# Side-chain replacements in a minibinder for a bacterial xylanase

Target, a bacterial 1,4-beta-xylanase: MIMKSFYLLSLFCFSLAYAQEKIPVKHQKWNFTSFREGSVVRDKKEGLLLDNVSLPEIELYKAKGDTKTNKAMVICPGGGLYFLAYEKEGTVLAKKLASKGITAVVLKYRTYPREGSVIKWVDNLWQTSAIVDSAKTILPYSTKDALRAIEMIRKNASKYEVDPNKIGLMGFSAGGAVTMQAAYEATENNQPNFIAPIYPWMAIVAPHKVPSNKPPAFISCANDDPLELASPSVTIYEDWIAAGAEADLHMFSKGGHGFGTNKLGIPVDRWSDLLVDWILSL

Starting minibinder: MFDLEVLGNMSDEDLKFFLFFLGYVYHDSSVSLKDPDGEWVIFDVSDAEDMRELIKLIKELKR

Predicted structure:
Amino acid sequence: MIMKSFYLLSLFCFSLAYAQEKIPVKHQKWNFTSFREGSVVRDKKEGLLLDNVSLPEIELYKAKGDTKTNKAMVICPGGGLYFLAYEKEGTVLAKKLASKGITAVVLKYRTYPREGSVIKWVDNLWQTSAIVDSAKTILPYSTKDALRAIEMIRKNASKYEVDPNKIGLMGFSAGGAVTMQAAYEATENNQPNFIAPIYPWMAIVAPHKVPSNKPPAFISCANDDPLELASPSVTIYEDWIAAGAEADLHMFSKGGHGFGTNKLGIPVDRWSDLLVDWILSL
Amino acid sequence: MFDLEVLGNMSDEDLKFFLFFLGYVYHDSSVSLKDPDGEWVIFDVSDAEDMRELIKLIKELKR
């Protein structure tokens, strides 16, 4: 009985301490025939997974403390464009950034509609042709959600206490692909001022010139990434340098794919400390 | 049990995606497969070299 009461109070306090505001992102209607807003799934090791996202929103974590800056970072979680690893590749980093004086914005972007739970979906995935090509069909919608989020933050920069010229975009895996696609497609009102693709899934991103605004880039990947994302990550860096744009490249020999905010006990664990230092230096 | 003919006909990108996420959702990146000599080989799909070798073997074994 006491354990149940303590558990409920703990959950309530935890929610209030970490989330400030969830704000809908304006979007065009889906082209799909029918779509139901997905469920929330809690994985024992990966934390909160969101799926079937049809109603995009941002979750705002305002900068705090004596080191408060006017910089913002929009975070795009990974999950192959089929789901969002919302905590490991989103809210955990957002809380870290906010504690370091950087306003963080976790983007719940639209994902490809799928049937059933994440586990049931994966169990049937080998029978599905065109897995990657299907993910590509949602990338334009996920990208528009990122661009709209930046525009919304920029238009409300005074309200959010951020500099409208210091709004970054970052993401993990498929969220890194969203980051790069958004940077390539951006126009004046929605362009990110700096970007951080982290093990970006560049296989779904068409080749593109470095954006004319040359946003500084922070690029990180593990060399042993089994999806072979290390080489494309280095290519982004080489393209930035060749265009005269600023870039930091942080490659680690070990980490695999999807290390996010996990502590593996190896050097890759330091990547997010390097990211914080980099953002503060801009 | 997965049908090797189906897996062997998948594109390399689809196959990498499937194998990686299979290990992800089950929290077990081990995949075992019999090679052409009939010996069991164990692959770690969280490792880039093992993923590459596993895909090679799947393509070799398809019918």

All structures and binding effects described here came from computational prediction, not from experiment.

## 1. F20L, L22N, Y24W and V45A

Together, these replacements were expected to weaken binding. Three lay in the binder's second helix, where L20 lost the contact F20 had made with target H257, N22 only grazed target V122, and W24 gave up a hydrogen bond to target E46. Binder loop position 45 stayed peripheral, while binder F2, D3 and V6 lost contact with target W126. No single loss could be blamed, and the starting design remained the baseline.

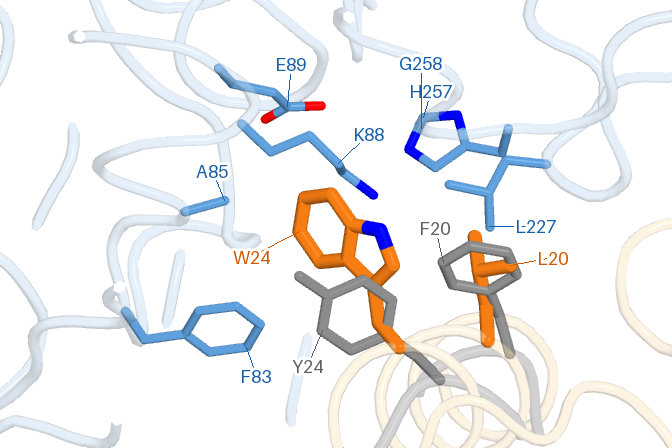
Y24W and F20L near target F83, L227 and H257, with old side chains gray, new ones orange and target residues blue. Dashes in these pictures mark polar contacts in a single prediction; some don't hold up in repeat predictions, and the text doesn't count them.

## 2. K16Q, F17L, V25E and A48G

The predicted effect of this set was strongly unfavorable. The variant could not be placed reliably on the target, so only the old contacts offered clues. Binder K16 had formed a salt bridge with target E228, F17 had nestled among target Y82, W121, L125, I131 and W201, and A48 had touched target D224. Binder V25 had met target I119 and V122, a hydrophobic surface likely to suit glutamate poorly.

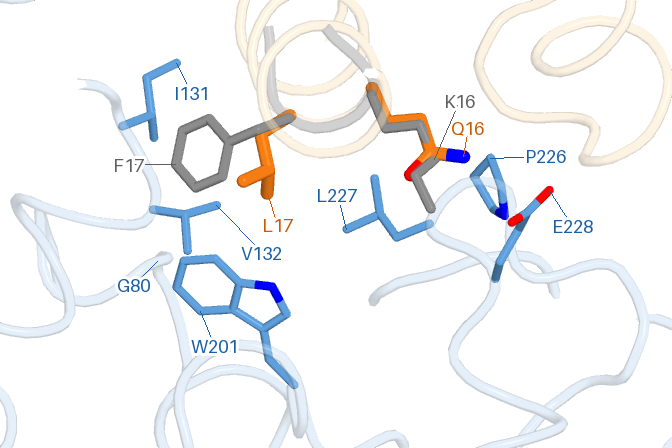
F17L and K16Q with target I131, W201, L227 and E228.

## 3. F2W

With F2W, the binder was predicted to grip the target about as well as before. In the binder's N-terminal loop, either aromatic side chain rested against target W126. The larger ring apparently added little, and the baseline was kept.

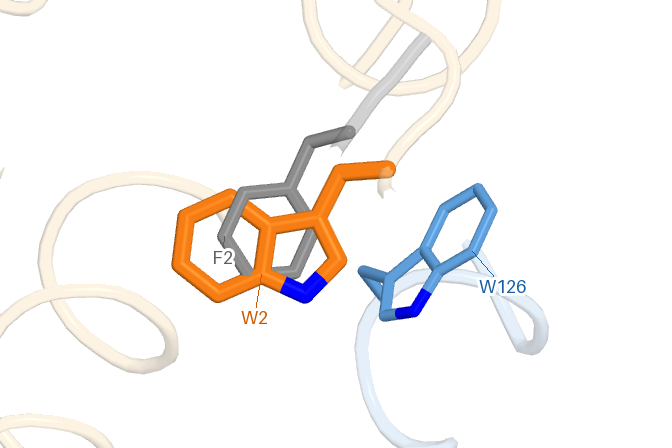
F2W beside target W126.

## 4. D3L, V6R, F17Y and L22P

In this variant, the binder's modelled hold was far weaker, and no dependable binding arrangement emerged. Binder D3 and V6 had flanked target W126, and L22 had touched target V122. Proline may have disrupted the second helix, and the hydroxyl of Y17 may have fitted poorly in the largely hydrophobic site around target L125 and I131. Neither explanation was tested alone.

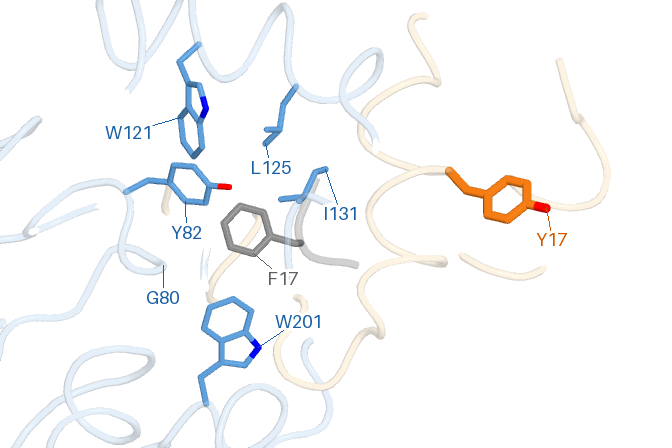
F17Y, with the variant laid onto the earlier design's pose, among target Y82, W121, L125, I131 and W201.

## 5. D3F and E13F

In this binder, the pair reduced predicted binding. Binder F3 still touched target W126. On the second helix, F13 lay against target V132, W201, L227 and L229, where glutamate had made only glancing contact. However, binder L7 lost its contact with target W126, and K16 its packing against target L227. The added bulk may have displaced the binder, and the baseline stood.

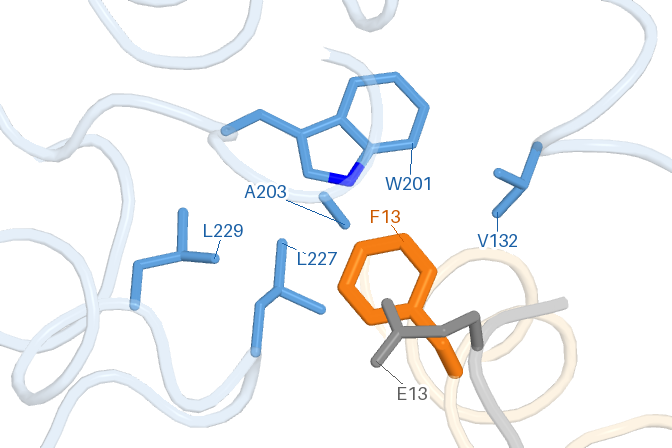
E13F among target V132, W201, A203, L227 and L229.

## 6. F21Q

F21Q was expected to leave binding essentially as it was. Binder F21, on the second helix, had leaned against target F83, which glutamine only brushed. Meanwhile, binder H27 traded contact with target K45 for a hydrogen bond to target R42. An aromatic ring at position 21 therefore seemed dispensable, though the replacement was not adopted.

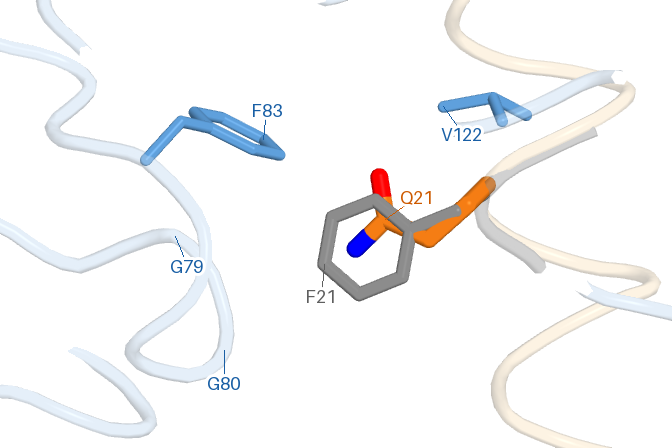
F21Q near target G79, G80, F83 and V122.

## 7. F2L, D14N, V25T and S46N

The computed effect of these replacements was unfavorable. Binder D14, early in the second helix, had hydrogen-bonded to the backbone of target A130, I131 and V132. Neutral N14 touched V132 but made none of those bonds, suggesting that the loop preferred a carboxylate. Binder L2 also slipped off target W126, and T25 lost target I119, so the cause was not isolated. Binder position 46 remained marginal.

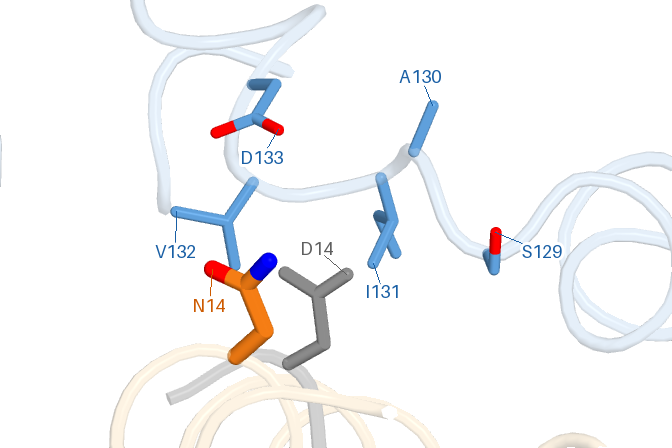
D14N beside the target stretch from S129 to D133.

## 8. V6E and D14E

With V6E and D14E, the binder was predicted to grip the target less well. Binder E6, in the first helix, still touched target W126 but brought a charge beside its ring. E14 retained a backbone hydrogen bond only to target I131, so aspartate's shorter reach may have mattered as well as its charge. A new hydrogen bond from binder E13 to target W201 did not compensate, and the baseline was unchanged.

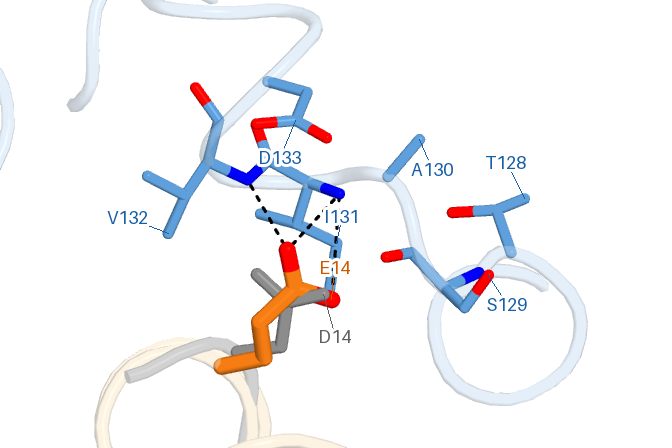
D14E alongside target A130, I131 and V132.

## 9. F17W and F21L

In this variant, the binder's predicted hold was stronger. Binder W17 lay against target W201 and L227, leaving much of the site that phenylalanine had touched, while L21 preserved contact with target F83. Binder E13 gained a hydrogen bond to target W201, although binder R52 lost its salt bridge with target E228.

The broad indole may have suited the surface formed by target W201 and L227, but the smaller neighbor at binder position 21 could also have contributed. Both replacements entered the baseline.

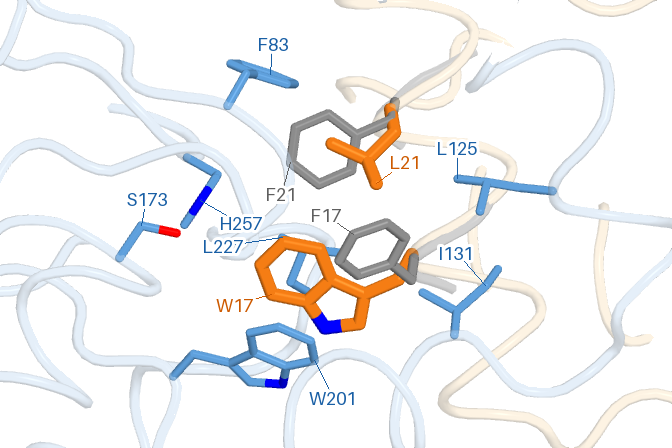
F17W and F21L with target F83, L125, W201 and L227.

## 10. F2I, E13V, V25S and R52M

In this binder, the combination sharply reduced predicted binding and left its placement uncertain. It removed the binder's F2 ring from target W126, the E13 side chain that bonded to target W201, and the hydrophobic V25 from target V122. Binder R52 had only skimmed target E228, making it a less likely culprit. The baseline was retained.

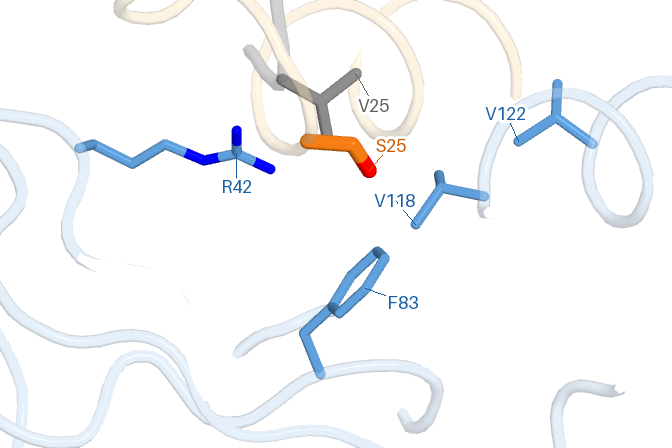
V25S near target R42, F83, V118 and V122.

## 11. F20Y

F20Y was expected to make little difference to binding. Binder Y20 kept the contacts with target P226, L227 and H257 and added a hydrogen bond to the H257 backbone. That bond may merely have repaid the cost of stripping water from the hydroxyl, and the baseline kept F20.

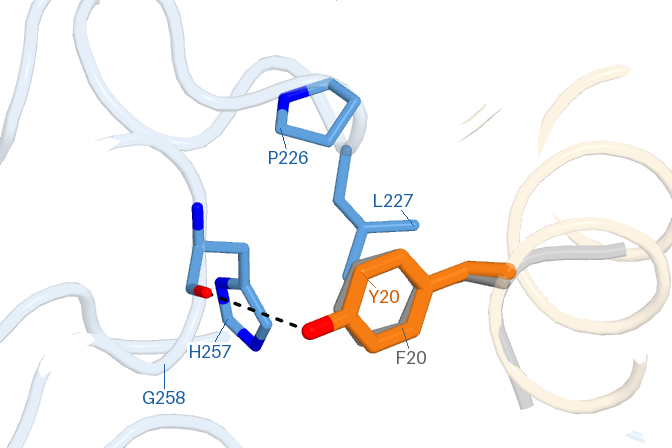
F20Y beside target P226, L227, H257 and G258.

## 12. F2I and V25Y

For this pair, the prediction was strongly unfavorable. Binder I2 made no lasting contact, and binder D3 and L7 also left target W126. Y25 reached target V118 and V122, but the backbone hydrogen bond from this position to target R42 disappeared, as did the contact between binder L22 and target V122. A bulky tyrosine could have pushed the helix away, though losing the F2 ring might equally have been responsible. Neither replacement was kept.

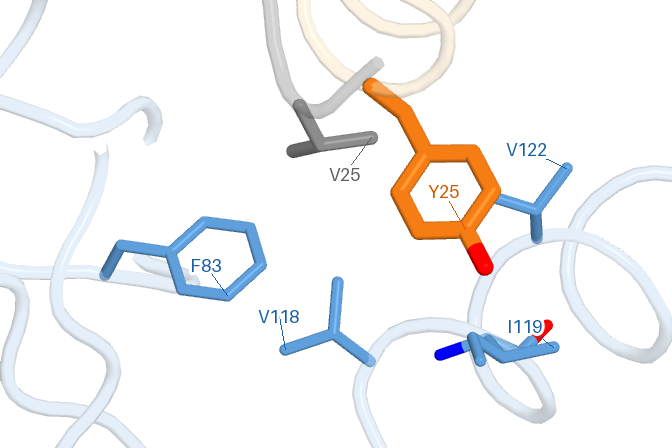
V25Y among target F83, V118, I119 and V122.

## 13. Y26K

With Y26K, the binder was predicted to grip the target better. At the end of the binder's second helix, tyrosine had rested against target I119 and D123 and hydrogen-bonded to D123. Lysine instead formed a salt bridge with D123 and a hydrogen bond to the I119 backbone. Because this replacement came alone, the gain belonged to it, probably through charge complementarity. K26 joined the baseline.

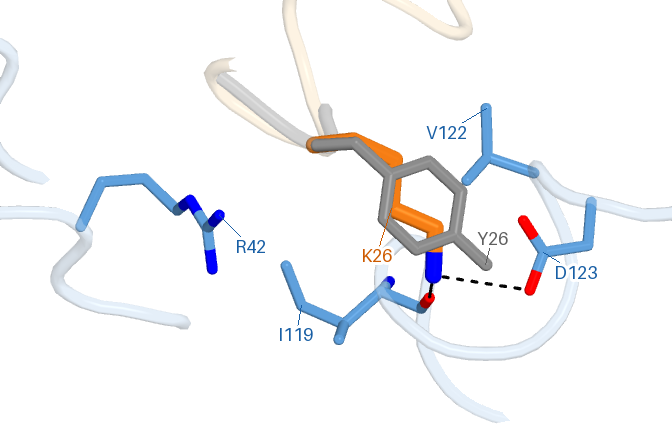
Y26K with target R42, I119, V122 and D123.

## 14. R52S

In the R52S variant, the binder's computed hold was about the same. R52, on the binder's third helix, had been at the fringe of target E228, and serine made no persistent contact. The arginine appeared to contribute little by this stage, and the baseline was left alone.

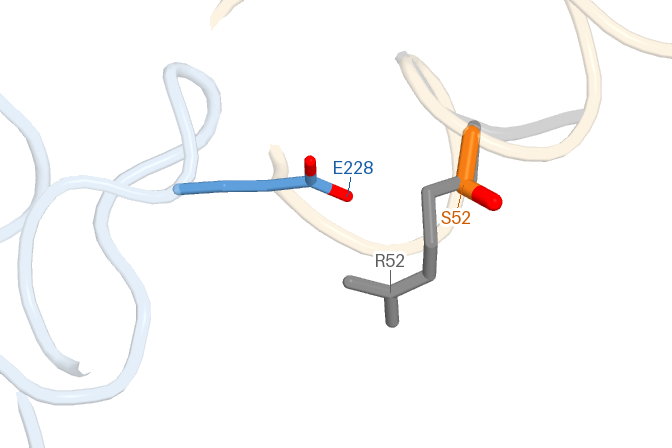
R52S and target E228.

## 15. K16R, F20H, H27G and D47N

In this binder, these replacements boosted predicted binding and together became the new baseline. Binder R16 kept the salt bridge with target E228 and also lay against that residue, while losing lysine's hydrogen bond to the target L227 backbone. Binder H20 retained target L227 and H257 but not P226. In the binder's loops, G27 gave up a hydrogen bond to target R42, and N47 remained at the edge of target P226.

The contacts did not clearly explain the gain. Arginine's broader charged group or the removal of an acid near target D224 might have helped, but neither was isolated.

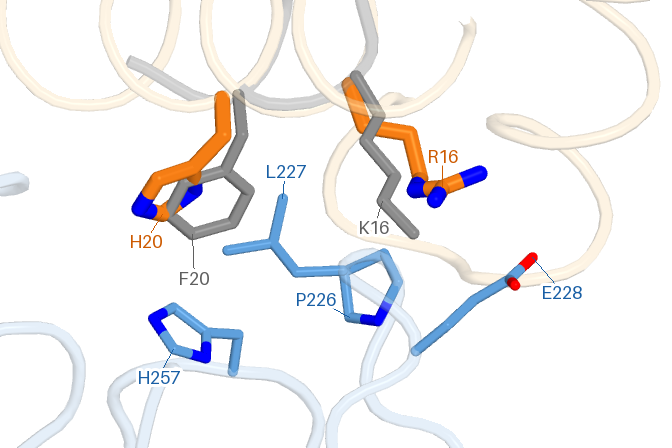
K16R and F20H beside target P226, L227, E228 and H257.

## 16. N9K

N9K was expected to leave binding roughly unchanged. Neither side chain at this position in the binder's first helix engaged the target steadily, so the added charge apparently had no partner. It was not carried forward.

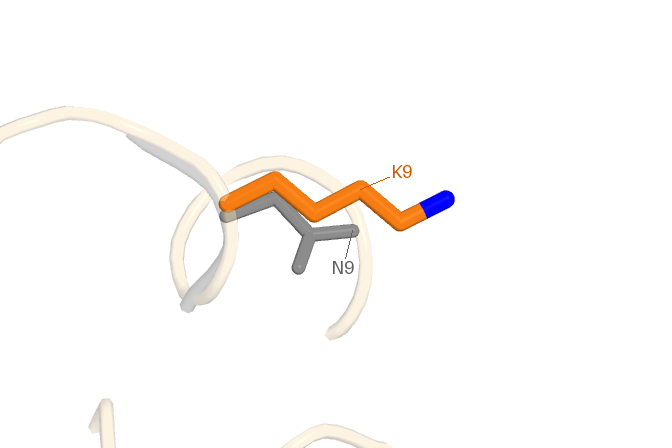
N9K, with no target residue close enough to be drawn.

## The best design and what the predictions favored

The best design came from variant 15 and carried K16R, F17W, F20H, F21L, Y26K, H27G and D47N. It was predicted to bind far better than the start, with a confidently modelled interface.

Final minibinder: MFDLEVLGNMSDEDLRWFLHLLGYVKGDSSVSLKDPDGEWVIFDVSNAEDMRELIKLIKELKR

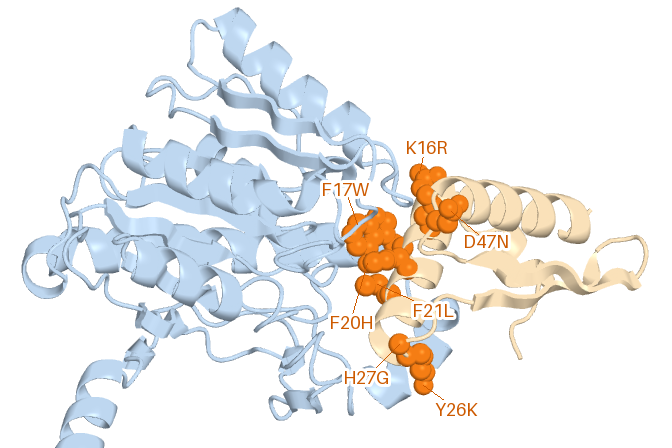
The whole final complex, with the target pale blue, the binder pale orange and side chains that differ from the start as orange spheres.

The predictions favored a binder whose second helix presented a hydrophobic face with well-matched polar groups around it. Binder W17 met target W201 and L227, while F18 met target L125, W126 and I131. Compact hydrophobic residues at binder positions 21, 22 and 25 covered target F83, I119 and V122, although position 21 tolerated glutamine. Rings at binder position 20 preserved contact with target H257, and an aromatic at position 2 held target W126 alongside binder D3, V6 and L7.

Among polar contacts, the clearest preference was lysine at binder position 26, opposite target D123. The favored design also kept a positive side chain at 16 for target E228, aspartate at 14 for the target backbone at I131 and V132, glutamate at 13 for target W201, and tyrosine at 24 for target E46.

Changes at binder positions 9 and 52 offered little when tried alone. The predictions disfavored variants that put proline in the second helix, replaced D14, swapped F2 for an aliphatic residue, or made V25 polar or bulky. All of those replacements came in combinations, so they remained cautions rather than individually established costs.